# Side-chain chemistry at an antibody interface with a stress responsive A/B barrel domain

A helical surface that mixes leucines with charged and hydroxyl-bearing side chains poses a chemical problem: a binder must cover the nonpolar groups without leaving the polar ones short of partners. Here that surface belongs to a stress responsive A/B barrel domain from Actinomycetes, and the binder is an antibody Fv. All structures and binding outcomes are computed predictions, not measurements.

Target sequence: MHHHVIVFRWKPEADPEAIRKLADGLRDLAASLPGVVSYACGTDLGMRTGNDDFGISAVFESADALQTYLDHPTHRGLVSTYASLLLADKHGLQFAEENS

Starting Fv: VH: DVQLQESGPSLVKPSQTLSLTCSVTGDSITSGSLSWIRKFPGNRLEYMGYVLHDILINYNPSLKSRISITRDTSKNQYYLDLNSVTTEDTATYYCANQFLQYWGQGTLVTVSA VL: DIVLTQSPATLSVTPGNSVSLSCRASQSVSNFLHWYQQKSHESPRLLIKYASHRNSGIPSRFRGRGRGTRFRLSINSVETEDFGMYFCQQDSEDHWTFGGGTKLEIK

Co-folded model of the target and the binder:
């Protein structure tokens, strides 16, 4: 199992409708791809001060499935279009489960 | 279930604008996407372009000067306009989802004097 | 533009036999290569996505292989409902293109 974890911090002026469109675009892409075990994204719950604003938590069957998602032209188009509009900051990592 | 249906005129004269509608049922298009594809006589397929929401639009470079893909979320419809048509634009026109998994039935448009 | 060249243009086969269809890309498309079937008077149907993954509901006799510039679609034990046109399509770049197609017909 290969994990993809991303957190975003939005610009103060980030439009909530644009955020929703980005999230829906990413979900639709993931639903079209082979080897996606789970894909979840959403707004931070506000349970702790200092948290970022939005998270993506996804699981892929293999490194190849994860790379297909990361390299997908639609993923690239969504990121390039929405990053300049919405993002103040982004952090992320991908990791493999032990025994995967 | 999401269904796609093309509609519009079956005959268009040269130099006019070809205008087609893709009606979507079974889901809202507010966050959605759509592609237009055409099939020429002789079985050649050509990707025309897509729209993702109202922000990301991607047109086939060979059509970029004459094509417009738009939408009306209140009617749950997408639109294709192709300006200045010639007989070479005679084709069956399809709408499909962004990843070409679901296609409409297609509509034949003949461009003839 | 990325040109996809399909061969052969026409392939005649007796039902029960197996066939392989080729698609060659003018430059690497990685695994962003998809296969469609289109029968007379029908819309295209997605068979194989991302070079090798059968779409939901596609019979296991359809198999895709390849990466980069060379791809194949195999149909083991062709059935009568398999006759029609087959197209490859790439979406590795913003401008998506289709191959010219292979017609699969009864021998």
């Amino acid at each position: 199992m290969h994990h993809h974890v991303i957190v975003f911090r939005w610009k103060p002026e980030a439009d909530p409708e644009a955020i929703r469109k980005l999230a829906d675009g990413l979900r639709d892409l993931a639903a079209s791809l082979p080897g996606v075990v789970s894909y979840a994204c959403g707004t931070d719950l506000g349970m702790r001060t200092g948290n970022d604003d939005f998270g993506i938590s996804a699981v892929f069957e293999s490194a190849d499935a994860l790379q297909t998602y990361l390299d997908h032209p639609t993923h690239r188009g969504l990121v390039s279009t929405y990053a300049s509009l919405l993002l103040a900051d982004k952090h992320g990592l991908q990791f493999a489960e032990e025994n995967s | 279930d999401v269904q796609l249906q093309e509609s519009g005129p079956s005959l268009v004269k040269p130099s006019q604008t070809l205008s087609l509608t893709c009606s979507v049922t079974g889901d809202s298009i507010t966050s959605g996407s759509l592609s237009w594809i055409r099939k020429f006589p002789g079985n050649r397929l050509e990707y025309m372009g897509y729209v993702l929401h109202d922000i990301l639009i991607n047109y086939n470079p060979s059509l970029k000067s004459r094509i417009s893909i738009t939408r009306d979320t209140s009617k749950n419809q997408y639109y294709l306009d192709l300006n200045s048509v010639t007989t070479e634009d005679t084709a069956t026109y399809y709408c499909a989802n962004q990843f070409l998994q679901y296609w409409g039935q297609g509509t034949l448009v003949t461009v003839s004097a | 533009d990325i040109v996809l060249t399909q061969s052969p243009a026409t392939l005649s086969v007796t039902p029960g036999n197996s066939v392989s269809l080729s698609c060659r890309a003018s430059q690497s498309v990685s695994n962003f290569l998809h296969w469609y079937q289109q029968k007379s008077h029908e819309s295209p149907r997605l068979l194989i996505k991302y070079a090798s993954h059968r779409n939901s509901g596609i019979p296991s006799r359809f198999r895709g292989r390849g990466r980069g510039t060379r791809f194949r679609l195999s149909i083991n034990s062709v059935e009568t409902e398999d006759f029609g046109m087959y197209f490859c399509q790439q979406d590795s770049e913003d401008h998506w293109t289709f191959g010219g197609g292979t017609k699969l017909e009864i021998k």

Numbering is sequential along each chain. Binder residues are marked VH or VL, and unmarked residues belong to the target. Each trial makes one swap in the baseline, the best design so far.

## VH loops against the helices

Trial 1 changes VH Gln98 to Tyr in CDR-H3, where the glutamine only grazes Thr74. The swap is expected to help and joins the baseline. Tyrosine both rests against Thr74 and hydrogen-bonds to it, which plausibly suits threonine's mix of methyl and hydroxyl groups. Shifts elsewhere may also matter: VH His53 gains a hydrogen bond to Asp28, while VH Ser31 loses one to Asp24.

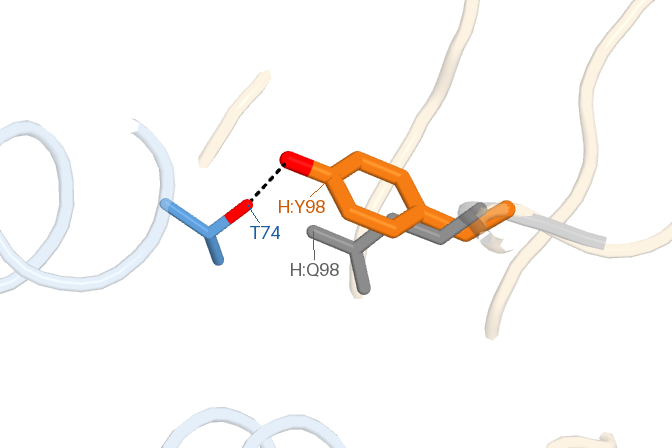
VH Gln98 to Tyr beside Thr74, with the old side chain gray, the new one orange and the target blue. In every panel, a dashed line is a polar contact in that particular model; the text goes by what most predictions agree on, which may be fewer bonds.

Next door, VH Phe99 lies against Asp28, Leu29 and Ser32. Trial 2, VH Phe99 to Trp, is expected to make little difference, so phenylalanine stays. The indole keeps those contacts and reaches Thr74, while VL Lys49 loses its hydrogen bond to the Ser32 backbone. The site appears to accept a larger aromatic ring without rewarding it.

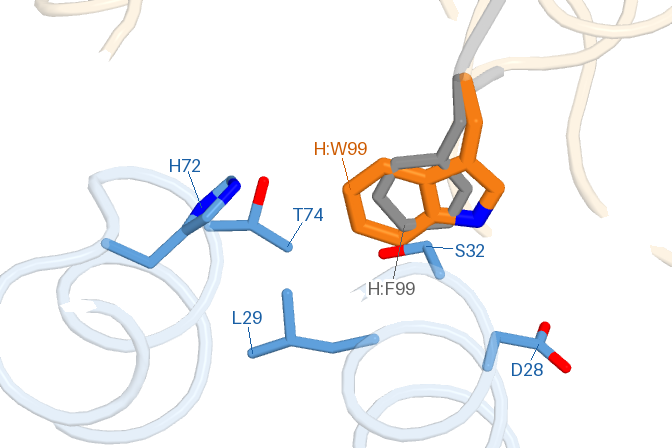
VH Phe99 to Trp among Asp28, Leu29, Ser32, His72 and Thr74.

In CDR-H2, trial 3 changes VH Leu56 to Ile, replacing a side chain that covers Gly77 and Leu78. This is expected to hurt. Isoleucine keeps Leu78 but trades Gly77 for Thr81, suggesting that a branch nearer the backbone fits less well over the glycine.

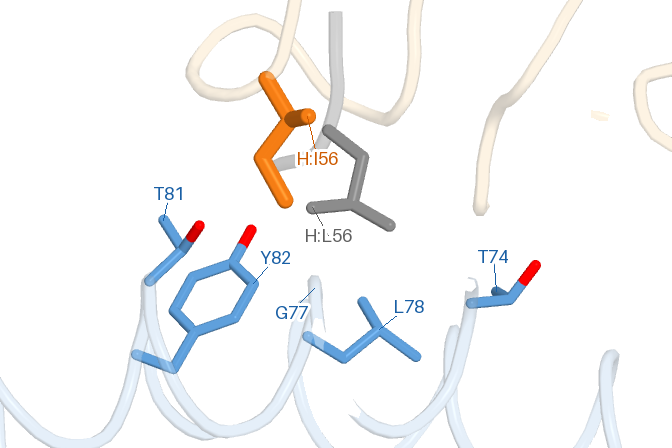
VH Leu56 to Ile near Gly77, Leu78 and Thr81.

Trial 4, VH Phe99 to Asn, removes the ring from Asp28, Leu29 and Ser32 and is expected to hurt considerably. Asparagine only brushes Ser32, and the VL Lys49 hydrogen bond disappears. A short amide probably cannot span this patch.

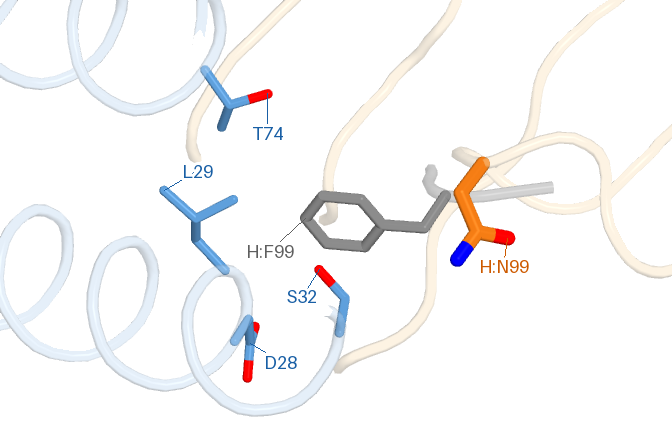
VH Phe99 to Asn facing Asp28, Leu29, Ser32 and Thr74.

Trial 5 changes VH Thr30 to Val at a CDR-H1 position with no lasting target contact. The swap is expected to hurt. Valine also stays clear of the target, and although VL Lys49 loses its bond to Ser32, no local contact explains the result.

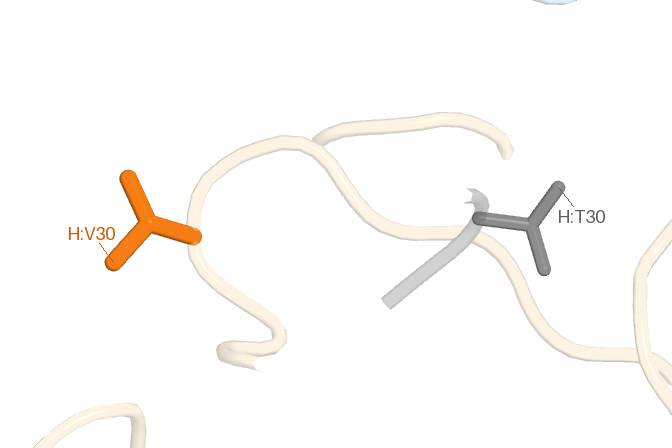
VH Thr30 to Val, with the old binder superimposed on the new pose and no target residue close enough to draw.

In trial 6, VH Phe99 to Leu replaces the ring that spans Asp28, Leu29 and Ser32. It is expected to hurt substantially. Leucine scarcely reaches Ser32, and a salt bridge gained between VH Asp54 and Lys21 does not compensate. Hydrophobicity alone seems insufficient without the reach and flat face of a ring.

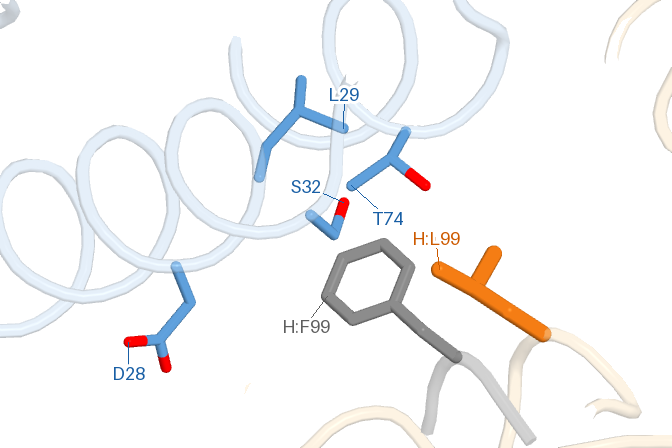
VH Phe99 to Leu beside Asp28, Leu29, Ser32 and Thr74.

## CDR-L1 and CDR-H1

VL Phe32 sits against Asp71, His72 and Pro73. Changing VL Phe32 to Met in trial 7 is expected to hurt. Methionine retains His72 and Pro73 but loses Asp71, perhaps because a narrow, flexible chain covers less of this stretch than a rigid ring.

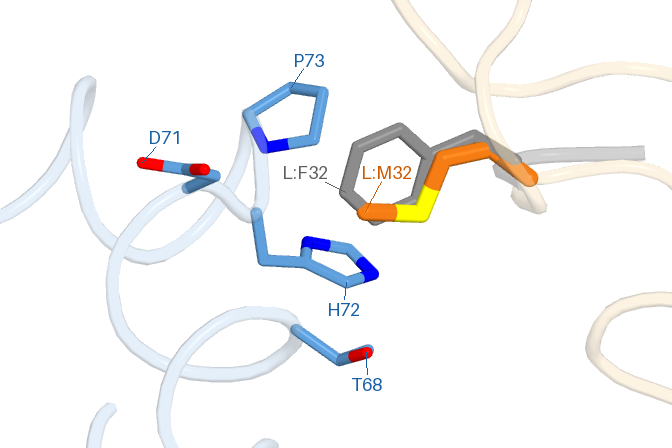
VL Phe32 to Met near Thr68, Asp71, His72 and Pro73.

Trial 8 changes VH Leu34 to Val at another position without persistent target contact. This swap is expected to help and is carried forward. Valine makes no steady contact either, but VH Asp54 now lies against Lys21 and forms a salt bridge with it. An indirect effect on loop packing is possible, though the contacts do not establish one.

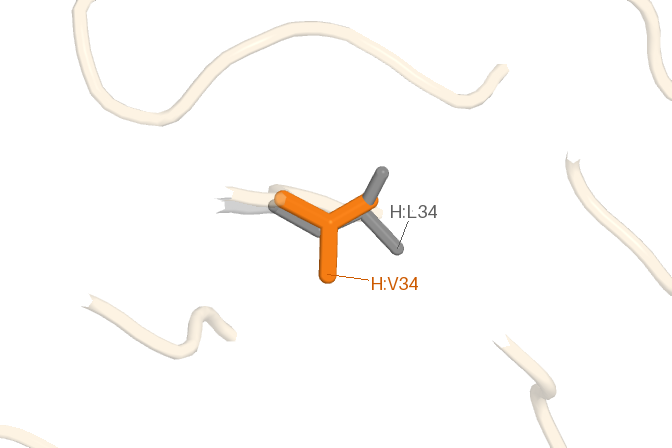
VH Leu34 to Val, with no target residue near enough to show.

## The surfaces around Gly77 and Leu29

In the updated baseline, VH Leu56 touches Thr74, Gly77 and Leu78. Trial 9, VH Leu56 to Phe, is expected to hurt markedly. The ring exchanges Thr74 for Thr81, and neighboring VH Ile55 shifts from Thr81 to Tyr82. The added bulk may disturb how the loop sits on this helix.

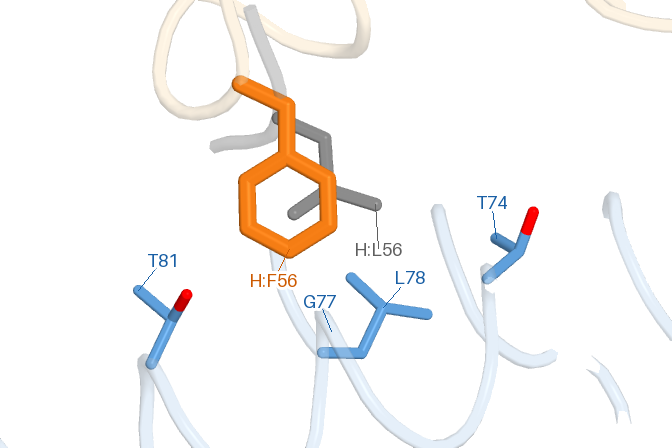
VH Leu56 to Phe alongside Thr74, Gly77, Leu78 and Thr81.

Trial 10 changes VH Phe99 to Asp, putting a carboxylate where the ring meets Asp28, Leu29 and Ser32. The swap is expected to hurt greatly. Of these contacts only Ser32 remains, although VH Leu52 picks up Gly25 and Leu78. Lost coverage is the likely cause, possibly compounded by negative charge near Asp28.

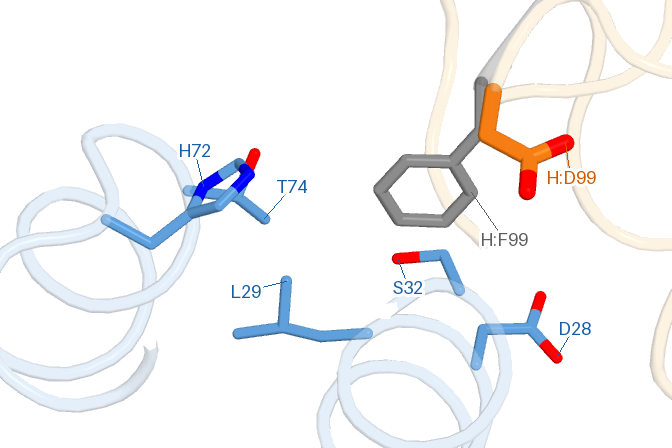
VH Phe99 to Asp among Asp28, Leu29, Ser32, His72 and Thr74.

Trial 11, VH Leu56 to Tyr, replaces the leucine lying along Thr74, Gly77 and Leu78, and is expected to hurt severely. Tyrosine holds only Gly77. Taken with isoleucine and phenylalanine, this suggests that leucine's particular shape matters more than added surface.

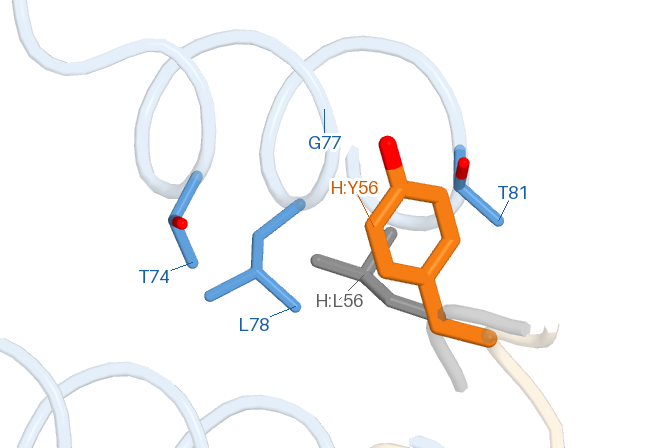
VH Leu56 to Tyr near Thr74, Gly77, Leu78 and Thr81.

## Polar side chains in CDR-H2 and CDR-L3

VH Asp54 rests against Lys21 and pairs with its charge. In trial 12, VH Asp54 to Gln is expected to hurt. The neutral amide hardly meets Lys21, and the lost salt bridge probably outweighs a new contact between VH Ile29 and Arg27.

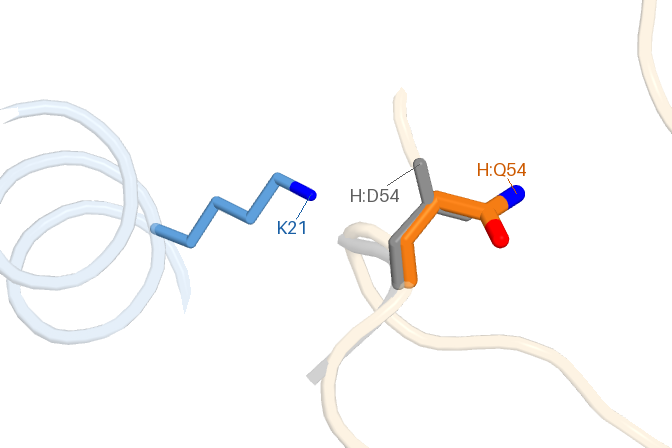
VH Asp54 to Gln beside Lys21.

Trial 13 changes VL Asp91 to Thr, where the aspartate just skims His72 and Pro73. This is expected to hurt. Threonine grazes only Pro73, while VH Asp54 loses its close packing with Lys21 and VH Ile55 moves from Thr81 to Tyr82. These small or distant changes offer no clear explanation.

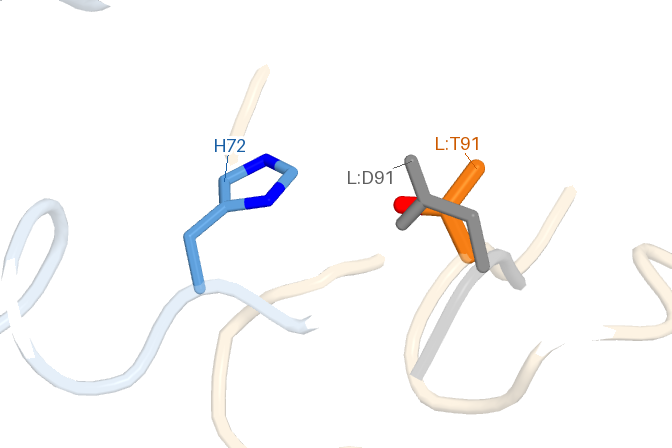
VL Asp91 to Thr near His72.

VH His53 lies against Asp24 and Asp28 and hydrogen-bonds to the latter. Trial 14, VH His53 to Phe, is expected to hurt a great deal. Phenylalanine contacts Asp24 and Gly25 but loses Asp28, and both VH Asp54 and VH Ile55 lose packing against Lys21. This acidic patch likely prefers a ring that can donate a hydrogen bond.

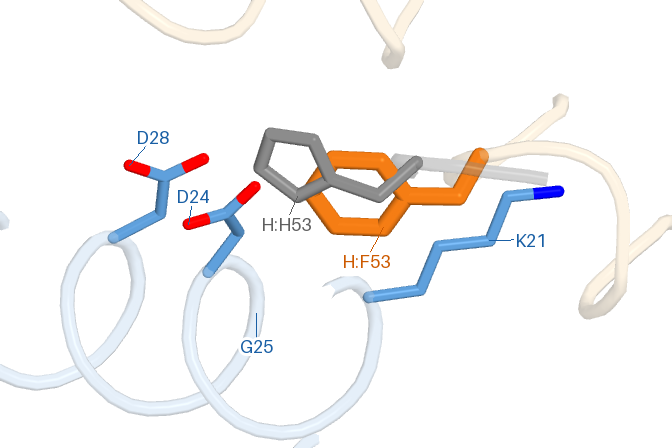
VH His53 to Phe facing Lys21, Asp24, Gly25 and Asp28.

## The surfaces around Leu22 and Ser32

Trial 15 changes VH Ile55 to Leu, where isoleucine touches Lys21, Leu22, Leu78 and Thr81. Expected to help, the swap enters the baseline. Leucine keeps Lys21, Leu22 and Leu78 and meets Tyr82 in place of Thr81. Its branching may fit better between the helices. Reaching Tyr82 is no guarantee of improvement, since several poorer variants also do so.

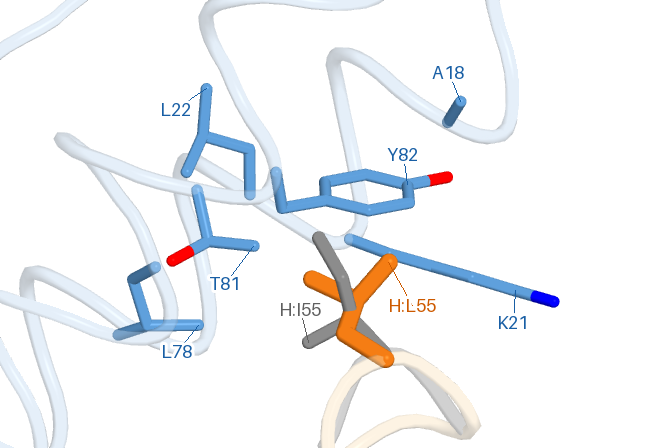
VH Ile55 to Leu among Lys21, Leu22, Leu78, Thr81 and Tyr82.

Trial 16, VH Phe99 to Lys, exchanges the ring on Asp28, Leu29 and Ser32 for a long, positive side chain. It is expected to hurt considerably. Lysine touches only Ser32 and forms no salt bridge with Asp28. VH Leu55 also loses Leu22, and VL Tyr50 loses a hydrogen bond to Ser32. Complementary charge apparently cannot replace aromatic packing here.

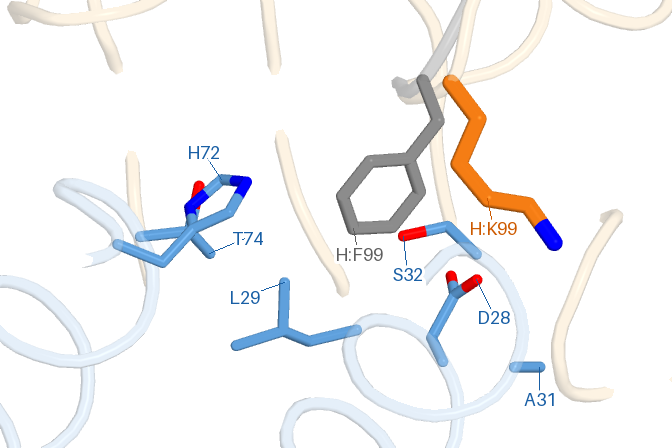
VH Phe99 to Lys near Asp28, Leu29, Ala31 and Ser32.

## The whole interface

The best design comes from trial 15 and combines VH Gln98 to Tyr, VH Leu34 to Val and VH Ile55 to Leu, with VL unchanged. Its predicted binding is far better than that of the starting Fv, and its interface is modelled with confidence.

Final Fv: VH: DVQLQESGPSLVKPSQTLSLTCSVTGDSITSGSVSWIRKFPGNRLEYMGYVLHDLLINYNPSLKSRISITRDTSKNQYYLDLNSVTTEDTATYYCANYFLQYWGQGTLVTVSA VL: DIVLTQSPATLSVTPGNSVSLSCRASQSVSNFLHWYQQKSHESPRLLIKYASHRNSGIPSRFRGRGRGTRFRLSINSVETEDFGMYFCQQDSEDHWTFGGGTKLEIK

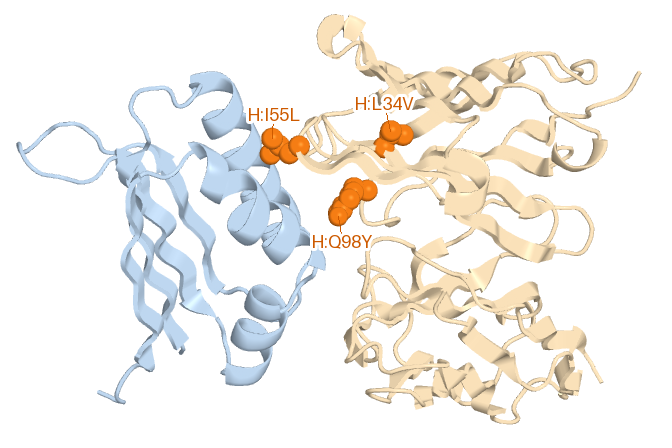
The final complex, with the target pale blue, the binder pale orange and side chains that differ from the start as orange spheres.

The predictions favor an aromatic pair in CDR-H3: VH Tyr98 bonded to Thr74, and phenylalanine or tryptophan at VH position 99 across Asp28, Leu29 and Ser32. In CDR-H2 they favor polar partners for target charges, VH His53 for Asp28 and VH Asp54 for Lys21. Beside these, VH Leu55 covers Leu22, Leu78 and Tyr82, and VH Leu56 lies over Gly77.

VL Phe32 is preferred to methionine against Asp71, His72 and Pro73. VL Tyr50 hydrogen-bonds to Ser32 and His72, VL Asn31 to Thr68 and VL Lys49 to the Ser32 backbone, though none of these is varied. Among positions with little or no contact, the predictions favor VH Val34, VH Thr30 and VL Asp91.

They disfavor nonaromatic side chains at VH position 99, rings or isoleucine at VH position 56, and swaps that remove the polar partners of Asp28 and Lys21.